The target was small ribosomal subunit protein bS6 from Campylobacter jejuni subsp. jejuni serotype O:2.

Target sequence: MKHYEVLFILKPTLTEEEVNTKLEFVKEVLTKNSAEIETVVPMGTRKLAYKIKKYERGTYFVIYFKAPTNLIAELERVLRITEEVIRFLIVKYENKKEIAAWEKLSHGIKQSKKEIKPLDAPEIQ

Starting antibody Fv, numbered sequentially along each chain: VH: QVQLVQSGAEVKKPGASVKVSCKAFGYNIRYTTIHWVRQAPGQGLEWVGWIDVIFGDTKYAQKFQGRVTMTRDTSISTAYMELSRLRSDDTAVYYCARTGLSPDSNAMDVWGQGTMVTVSS VL: DIQMTQSPSSVSASVGDRVTIACRASQDISNDLNWYQQRPGKAPQLLIYAADNLESGVPSRFSGSGSGTDFTLTINSLQPEDFATYYCQQEYDERYTFGGGTKLEIK

Structure prediction before any mutation:
């Protein structure tokens, strides 16, 4: 089981119900392929730095999960063919420093104390 | 505390290149866009370009196209701007700035301290 | 590229005065306009985004207005710390542009 993050951006034209349906679809792809979802982070609908497929905005989600490596190809395939997904990126966290960063990101900043500093590896703040 | 810290001042000869760094502290640089903006002595602000940190996409102002390259190294929370074939009118303070995660704007809400680049014979 | 024209290029005023600064775009940019303040020797700071929204921590004496091509920054009851240069900037296009700046000087 390896530590992963997936960021995906949905069309801004989806209703709240359609967004929830698509989010649940992505979660199902993960769980049906032996992934363990740690955290789902809705980031809301945001203005894009540039137009993607003619959209000026997108609805962002980040999912932190653990999975066998062979799931990733299926997740990429599914996201690539899902029309409502206008862009995505999957990040793998591999070494001890990166995994510690993944743990911190997946549990949120609310548990951080002033004296605790983020790790520098793949969470790159 | 959110902060962008830039590399130190540079003195270059015409025809050389310069690479300025911009390191992020106190937030996740991955989900932001980093802009580069310059200001010649006594002059106004001039936008150079942006890089979308997570995807690596770039856009440059037309006058810099072919001379500027923006990159990043997410493992050390750092963005870079490299400007090549320097000439005297490239003498300026170079700022990096981020766009925040505001739903309605890509305004540059946090700025680095600036890096003076001097190009002289 | 979208041209941003600021006027006046400079203005002299006294503490307590009301000042307005204009910014005109060469095409309709909706409300995709931001205002920045730059004090001498300092990096710029965001004041207003999306034409009329105050950035967190910006005093209420600052206000922005306008849409389309014509935008205004207003400073009510000038304070000593407001003597600076002000820039508008459009984000309607992927290639951002700044106005030429307006220097606000003490009279």
């Amino acid at each position: 089981m390896k530590h992963y993050e997936v960021l995906f951006i949905l069309k801004p034209t989806l209703t709240e119900e359609e967004v929830n349906t698509k989010l649940e679809f992505v979660k199902e792809v993960l769980t049906k392929n032996s992934a363990e979802i740690e955290t789902v982070v809705p980031m809301g609908t945001r203005k894009l730095a540039y137009k993607i497929k003619k959209y000026e905005r997108g609805t962002y989600f980040v999912i932190y999960f653990k999975a066998p490596t062979n799931l990733i190809a299926e997740l990429e395939r599914v996201l690539r063919i899902t029309e409502e997904v206008i862009r995505f990126l999957i990040v793998k966290y591999e070494n001890k420093k990166e995994i510690a960063a993944w743990e911190k990101l997946s549990h949120g900043i609310k548990q951080s104390k002033k004296e605790i500093k983020p790790l520098d590896a793949p969470e790159i703040q | 505390q959110v902060q962008l810290v830039q590399s130190g001042a540079e003195v270059k000869k015409p025809g050389a290149s310069v690479k300025v760094s911009c390191k992020a502290f106190g937030y996740n640089i991955r989900y932001t866009t980093i802009h580069w903006v310059r200001q010649a002595p006594g002059q106004g602000l001039e936008w150079v370009g942006w890089i979308d940190v997570i995807f690596g996409d770039t856009k440059y102002a037309q006058k810099f196209q072919g001379r500027v390259t923006m990159t990043r190294d997410t493992s050390i929370s750092t963005a870079y701007m490299e400007l090549s074939r320097l000439r005297s009118d490239d003498t300026a303070v170079y700022y990096c700035a981020r766009t925040g995660l505001s739903p309605d704007s890509n305004a540059m809400d946090v700025w680095g301290q600036g890096t003076m680049v001097t190009v002289s014979s | 590229d979208i041209q941003m024209t600021q006027s006046p290029s400079s203005v002299s005023a006294s503490v307590g005065d009301r000042v307005t600064i204009a910014c005109r775009a060469s095409q309709d940019i909706s409300n995709d306009l931001n205002w920045y303040q730059q004090r001498p020797g300092k990096a710029p700071q965001l004041l207003i985004y999306a034409a009329d929204n105050l950035e967190s921590g910006v005093p209420s004496r600052f206000s922005g207005s306008g849409s389309g091509t014509d935008f205004t920054l207003t400073i009510n009851s000038l304070q000593p710390e407001d003597f600076a240069t002000y820039y508008c900037q459009q984000e309607y296009d992927e290639r951002y542009t700044f106005g030429g700046g307006t220097k606000l000087e003490i009279k």

All structures and binding effects were computed rather than measured, and could be mistaken.

The binder bearing heavy-chain R30N+I54Q was predicted to perform like the starting design, which remained the running best. Asn30 gave up the arginine's salt bridge to target Glu5 and hydrogen bond to target Tyr93. Where Ile54 had rested against target Leu89, Gln54 met target Leu7 and hydrogen-bonded to Glu5, possibly offsetting the loss.

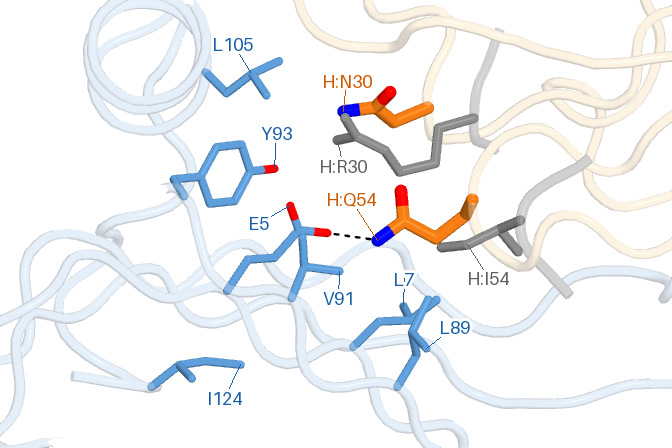
Heavy-chain R30N+I54Q, with old side chains gray, new ones orange and target residues, including Glu5, Leu7, Leu89 and Tyr93, blue. These views use one predicted model apiece and draw its polar contacts as dashes; the text goes by what most predictions agree on, which may be fewer bonds.

In the heavy-chain N28Y+D57E variant, modelled binding was about as strong as in the running best. Asn28 had only grazed target Leu105, whereas Tyr28 lay against target Leu105 and Ile109 and made hydrogen bonds nearby. Glu57 kept the aspartate's salt bridge to target Arg87 but lost its hydrogen bond to target Tyr50. Gain and loss may have cancelled, and the pair was dropped.

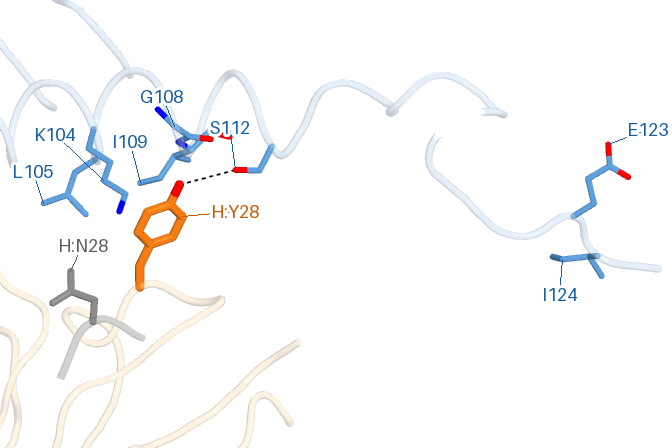
Heavy-chain N28Y beside target Leu105, Gly108, Ile109 and Ser112.

The heavy-chain N28Y+I54P variant was predicted to engage the target more strongly than the running best did. Tyr28 again settled against target Leu105, while heavy-chain position 54 traded contact with target Leu89 for Leu7. Proline offers a compact nonpolar ring and may have steadied its loop, although neither swap was tested alone. Both were carried forward.

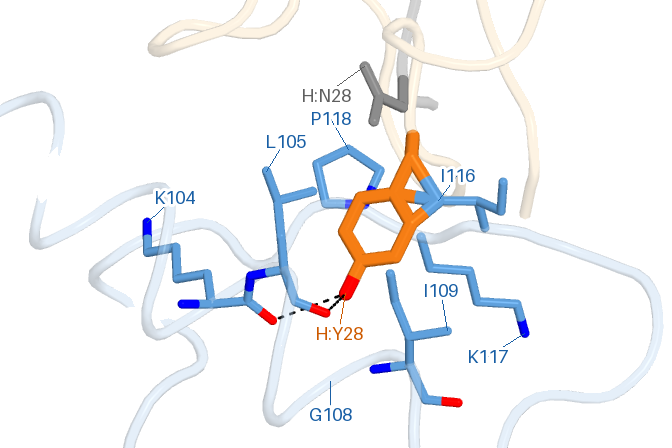
Heavy-chain N28Y with target Lys104, Leu105 and Ile109.

All told, the heavy-chain G26E+D52Y variant was computed to bind slightly more strongly, and it became the running best. Gly26 had brushed target Ile116, and Glu26 found no lasting partner. Asp52 had hardly reached target Tyr50, but Tyr52 lay against target Ala49 and Tyr50 and hydrogen-bonded to target Tyr60. Better coverage of that loop may have helped, as may a hydrogen bond gained between heavy-chain Tyr31 and target Glu5.

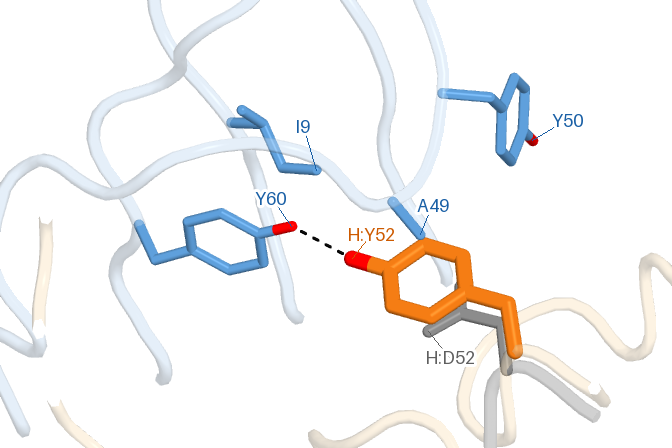
Heavy-chain D52Y near target Ala49, Tyr50 and Tyr60.

Predicted binding after heavy-chain Y28D+Y52D remained comparable, so the running best stood. Asp28 only skimmed target Leu105, as Tyr28 did in the running best. Asp52 kept contact with target Ala49 but lost Tyr50 and Tyr60. The binder shifted, and new contacts, including a salt bridge from heavy-chain Asp73 to target Lys97, may have compensated.

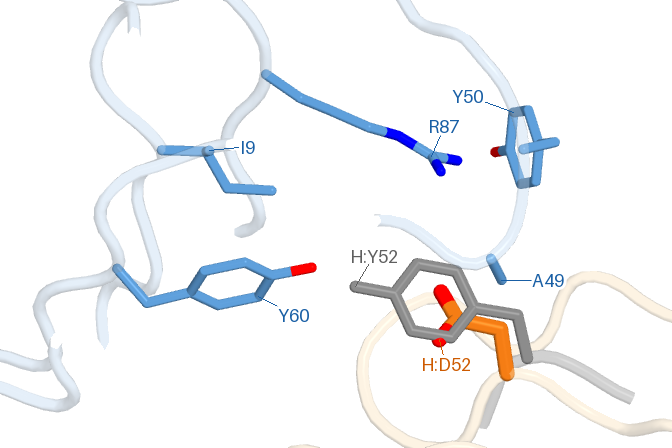
Heavy-chain Y52D with target Ala49, Tyr50 and Tyr60.

The binder bearing heavy-chain E26G+Y52L outperformed the running best in the predictions and replaced it. Heavy-chain position 26 had no steady partner either way. Leu52 retained only the tyrosine's contact with target Ala49, so the contacts alone did not explain the gain. With Gly26 restored, however, this design differed from the N28Y+I54P variant only by D52L, suggesting that a medium-sized nonpolar side chain suited the site better than a charged one.

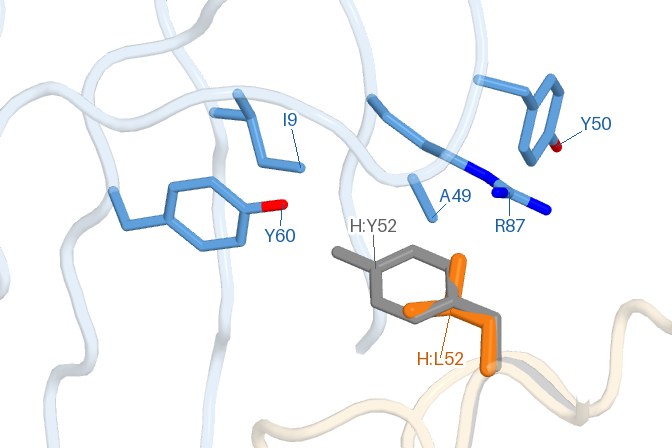
Heavy-chain Y52L among target Ile9, Ala49, Tyr50 and Tyr60.

In the heavy-chain R30W+F55Q variant, predicted binding was far weaker than in the running best. The binder could not be placed reliably, leaving its new contacts unknown. Arg30 had bonded with target Glu5 and Tyr93, and Phe55 had nestled among target Leu7, Ile9, Arg87, Phe88 and Leu89. Putting a polar amide on that largely hydrophobic patch was a plausible cause, though the bulky, uncharged tryptophan could also have contributed.

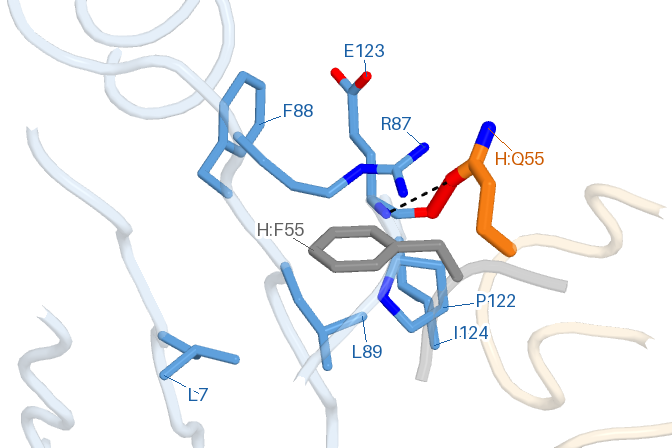
Heavy-chain F55Q with target Leu7, Arg87, Phe88 and Leu89.

The variant combining heavy-chain P54I + light-chain E91D probably engaged the target less strongly than the running best did, as modelled. Ile54 kept the proline's contact with target Leu7 and added Leu89, while Asp91 preserved the salt bridge to target Lys47. Elsewhere, heavy-chain Ser102 lost its backbone hydrogen bond to target Arg46, and light-chain Glu94 left target Tyr50. A looser loop or the shorter acid might have been responsible, and neither swap was kept.

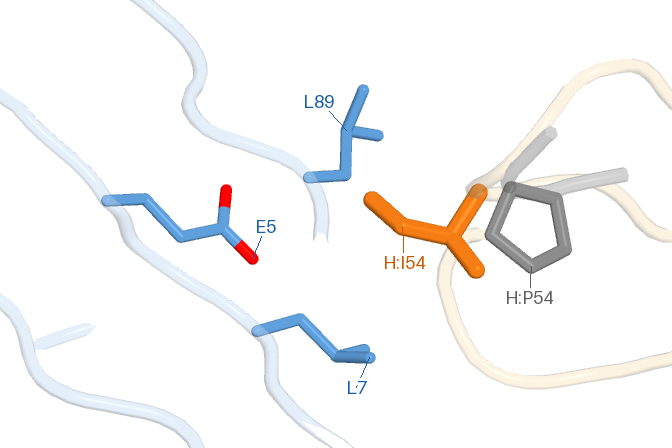
Heavy-chain P54I beside target Glu5, Leu7 and Leu89.

The heavy-chain Y31D+P103T variant was expected to bind more weakly overall. Tyr31 had hydrogen-bonded to target Glu5 and Tyr64 while covering target Leu7, Met43 and Val62, and Asp31 kept only Met43. Thr103 preserved the proline's backbone hydrogen bonds to target Lys47 and Arg57. Exchanging an aromatic ring for an acid near target Glu5 therefore seemed the likelier cause.

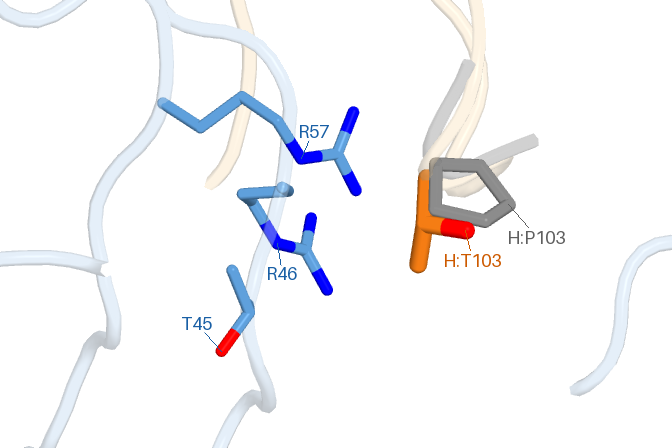
Heavy-chain P103T near target Thr45, Arg46 and Arg57, with the old binder laid onto the new pose.

Computed binding after heavy-chain Y31N+S105E deteriorated sharply, and no trustworthy arrangement of the complex emerged. Ser105 had made only glancing contact with target Arg46 and Lys47. Asparagine was presumably too small and polar to replace Tyr31 over target Leu7, Met43 and Val62, although harm from the glutamate could not be excluded.

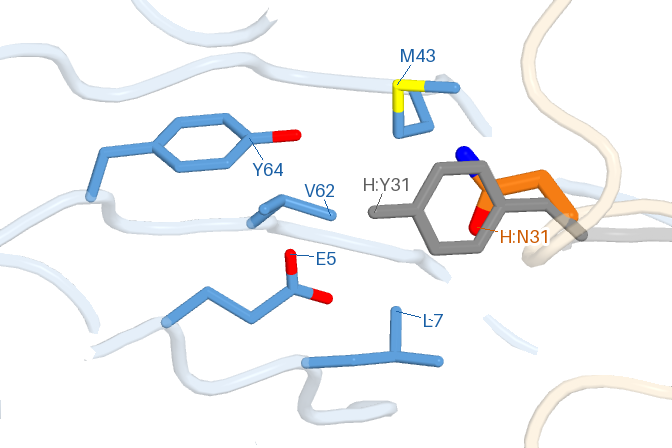
Heavy-chain Y31N with target Glu5, Leu7, Met43, Val62 and Tyr64.

The binder bearing heavy-chain Y28F+P54V was predicted to match the running best, which stayed in place. Phe28 spread beyond the tyrosine's contact with target Leu105 to neighbours including Lys104 and Ile109. Val54 met target Leu7 just as proline had. Both swaps largely conserved side-chain character, which may explain why they were tolerated.

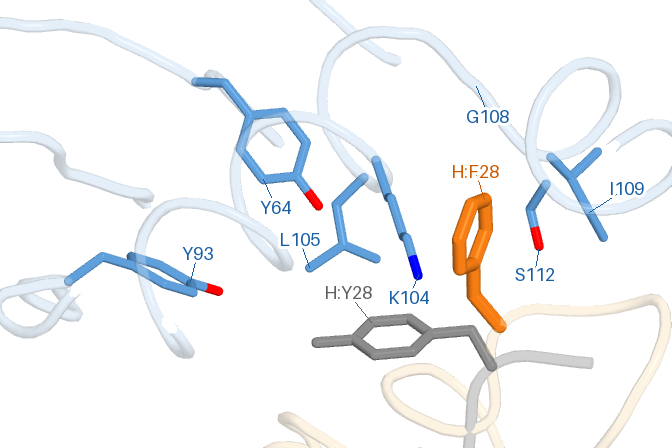
Heavy-chain Y28F near target Lys104, Leu105, Ile109 and Ser112.

In the heavy-chain T99W+P103Y variant, modelled binding was much weaker than in the running best. Thr99 had scarcely reached target Arg46, whereas Trp99 pressed against target Lys47, Leu48 and Ala49. Tyr103 met target Gly44 and Thr45 but lost the proline's backbone pairing with Lys47. Heavy-chain Ser102, Asp104 and Asn106 also lost polar contacts, suggesting that the added bulk displaced their loop.

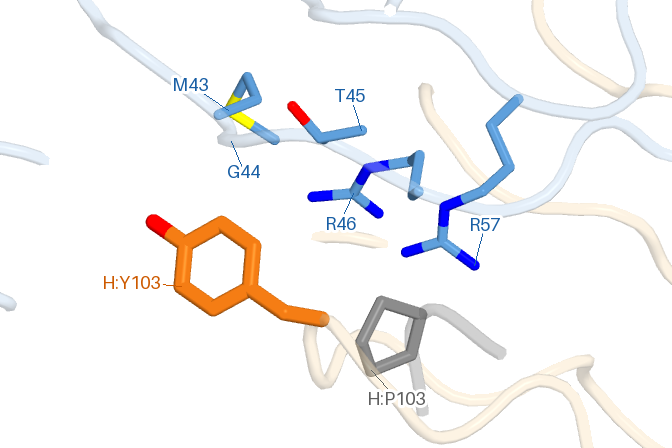
Heavy-chain P103Y beside target Gly44, Thr45, Arg46 and Arg57.

The heavy-chain Y28L+P103F variant was computed to engage the target about as strongly as the running best did, and was not adopted. Leu28 maintained contact with target Leu105 and reached Pro122. Phe103 kept the backbone hydrogen bonds to target Lys47 and Arg57 and added contact with target Lys117 and Pro118. An aromatic ring thus appeared acceptable here when the backbone pairing survived.

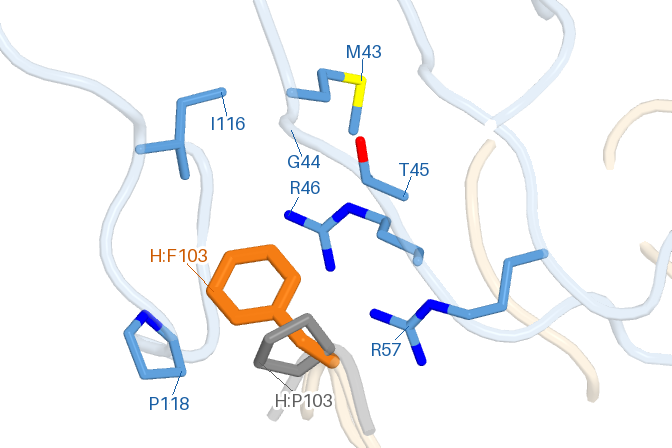
Heavy-chain P103F with target Arg46, Arg57 and Pro118.

On balance, the variant with heavy-chain G100S + light-chain E91D was predicted to bind more weakly. Asp91 still formed the salt bridge to target Lys47. Ser100 lost the glycine's backbone hydrogen bond to target Arg46, and heavy-chain Ser102 lost its own. Glycine may have allowed a backbone shape that serine disfavored, but E91D had also appeared in an earlier probable decline and could have shared the blame.

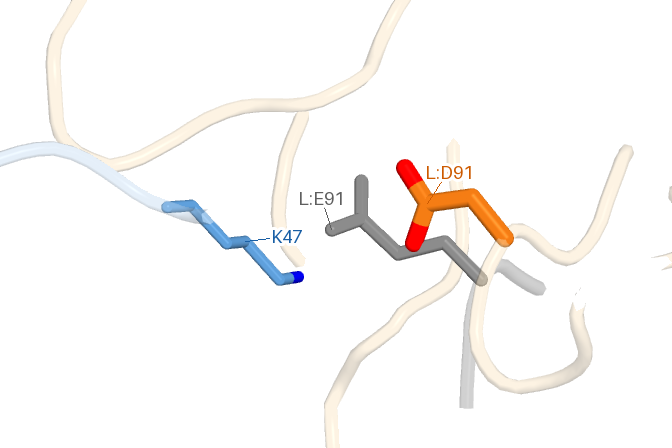
Light-chain E91D beside target Lys47.

Predicted binding after heavy-chain D57E+D104Y stayed much the same, leaving the running best unchanged. Glu57 reproduced the aspartate's contacts with target Tyr50 and Arg87. Tyr104 gave up a salt bridge to target Arg57 and merely brushed target Lys47, with which heavy-chain Pro103 lost its backbone pairing. Either these bonds were dispensable or new contacts with the target's C-terminal tail may have made up for them.

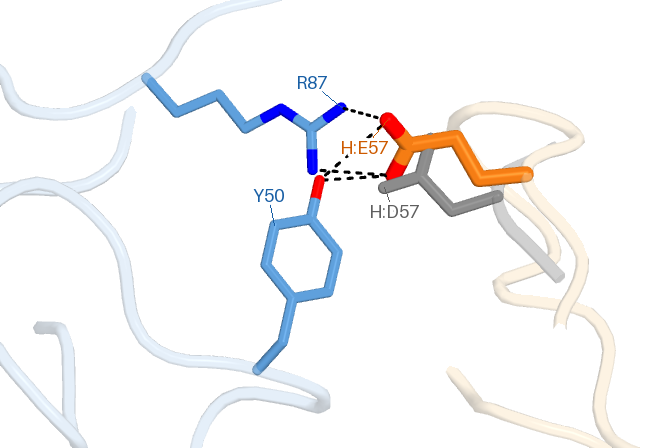
Heavy-chain D57E with target Tyr50 and Arg87.

The best design overall carried heavy-chain N28Y+D52L+I54P. It was predicted to bind far better than the start, with moderate confidence in the modelled interface.

Final sequence: VH: QVQLVQSGAEVKKPGASVKVSCKAFGYYIRYTTIHWVRQAPGQGLEWVGWILVPFGDTKYAQKFQGRVTMTRDTSISTAYMELSRLRSDDTAVYYCARTGLSPDSNAMDVWGQGTMVTVSS VL: DIQMTQSPSSVSASVGDRVTIACRASQDISNDLNWYQQRPGKAPQLLIYAADNLESGVPSRFSGSGSGTDFTLTINSLQPEDFATYYCQQEYDERYTFGGGTKLEIK

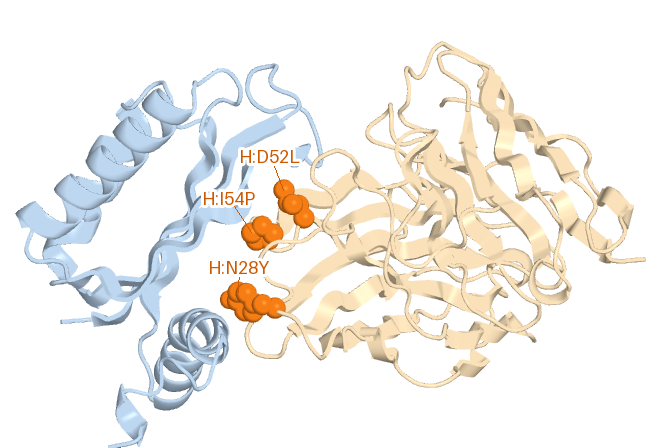
The whole final complex, with the target pale blue, the binder pale orange and side chains that differ from the start as orange spheres.

The predictions favored aromatic cover for the target's hydrophobic strands around Leu7, supplied by heavy-chain Tyr31 and Phe55. Beside these they favored modest nonpolar side chains: leucine at heavy-chain position 52, against target Ala49, and proline or valine at 54. Heavy-chain position 28, near target Leu105, accepted varied residues. Complementary charges completed the best interface, with heavy-chain Arg30 facing target Glu5, an acid at heavy-chain 57 facing target Arg87, and light-chain Asp32 and Glu91 facing target Lys47. The salt bridges of heavy-chain Arg30 and Asp104 each proved expendable in one pairing.

The predictions also favored keeping the backbone of heavy-chain residues 100 to 103 against target Arg46 and Lys47. They disfavored variants with smaller polar residues at heavy-chain 31 or 55, bulky rings at both 99 and 103, or G100S alongside a shortened light-chain Glu91, though each warning rested on paired swaps. Extra contacts with the target's C-terminal tail brought no dependable gain in predicted binding.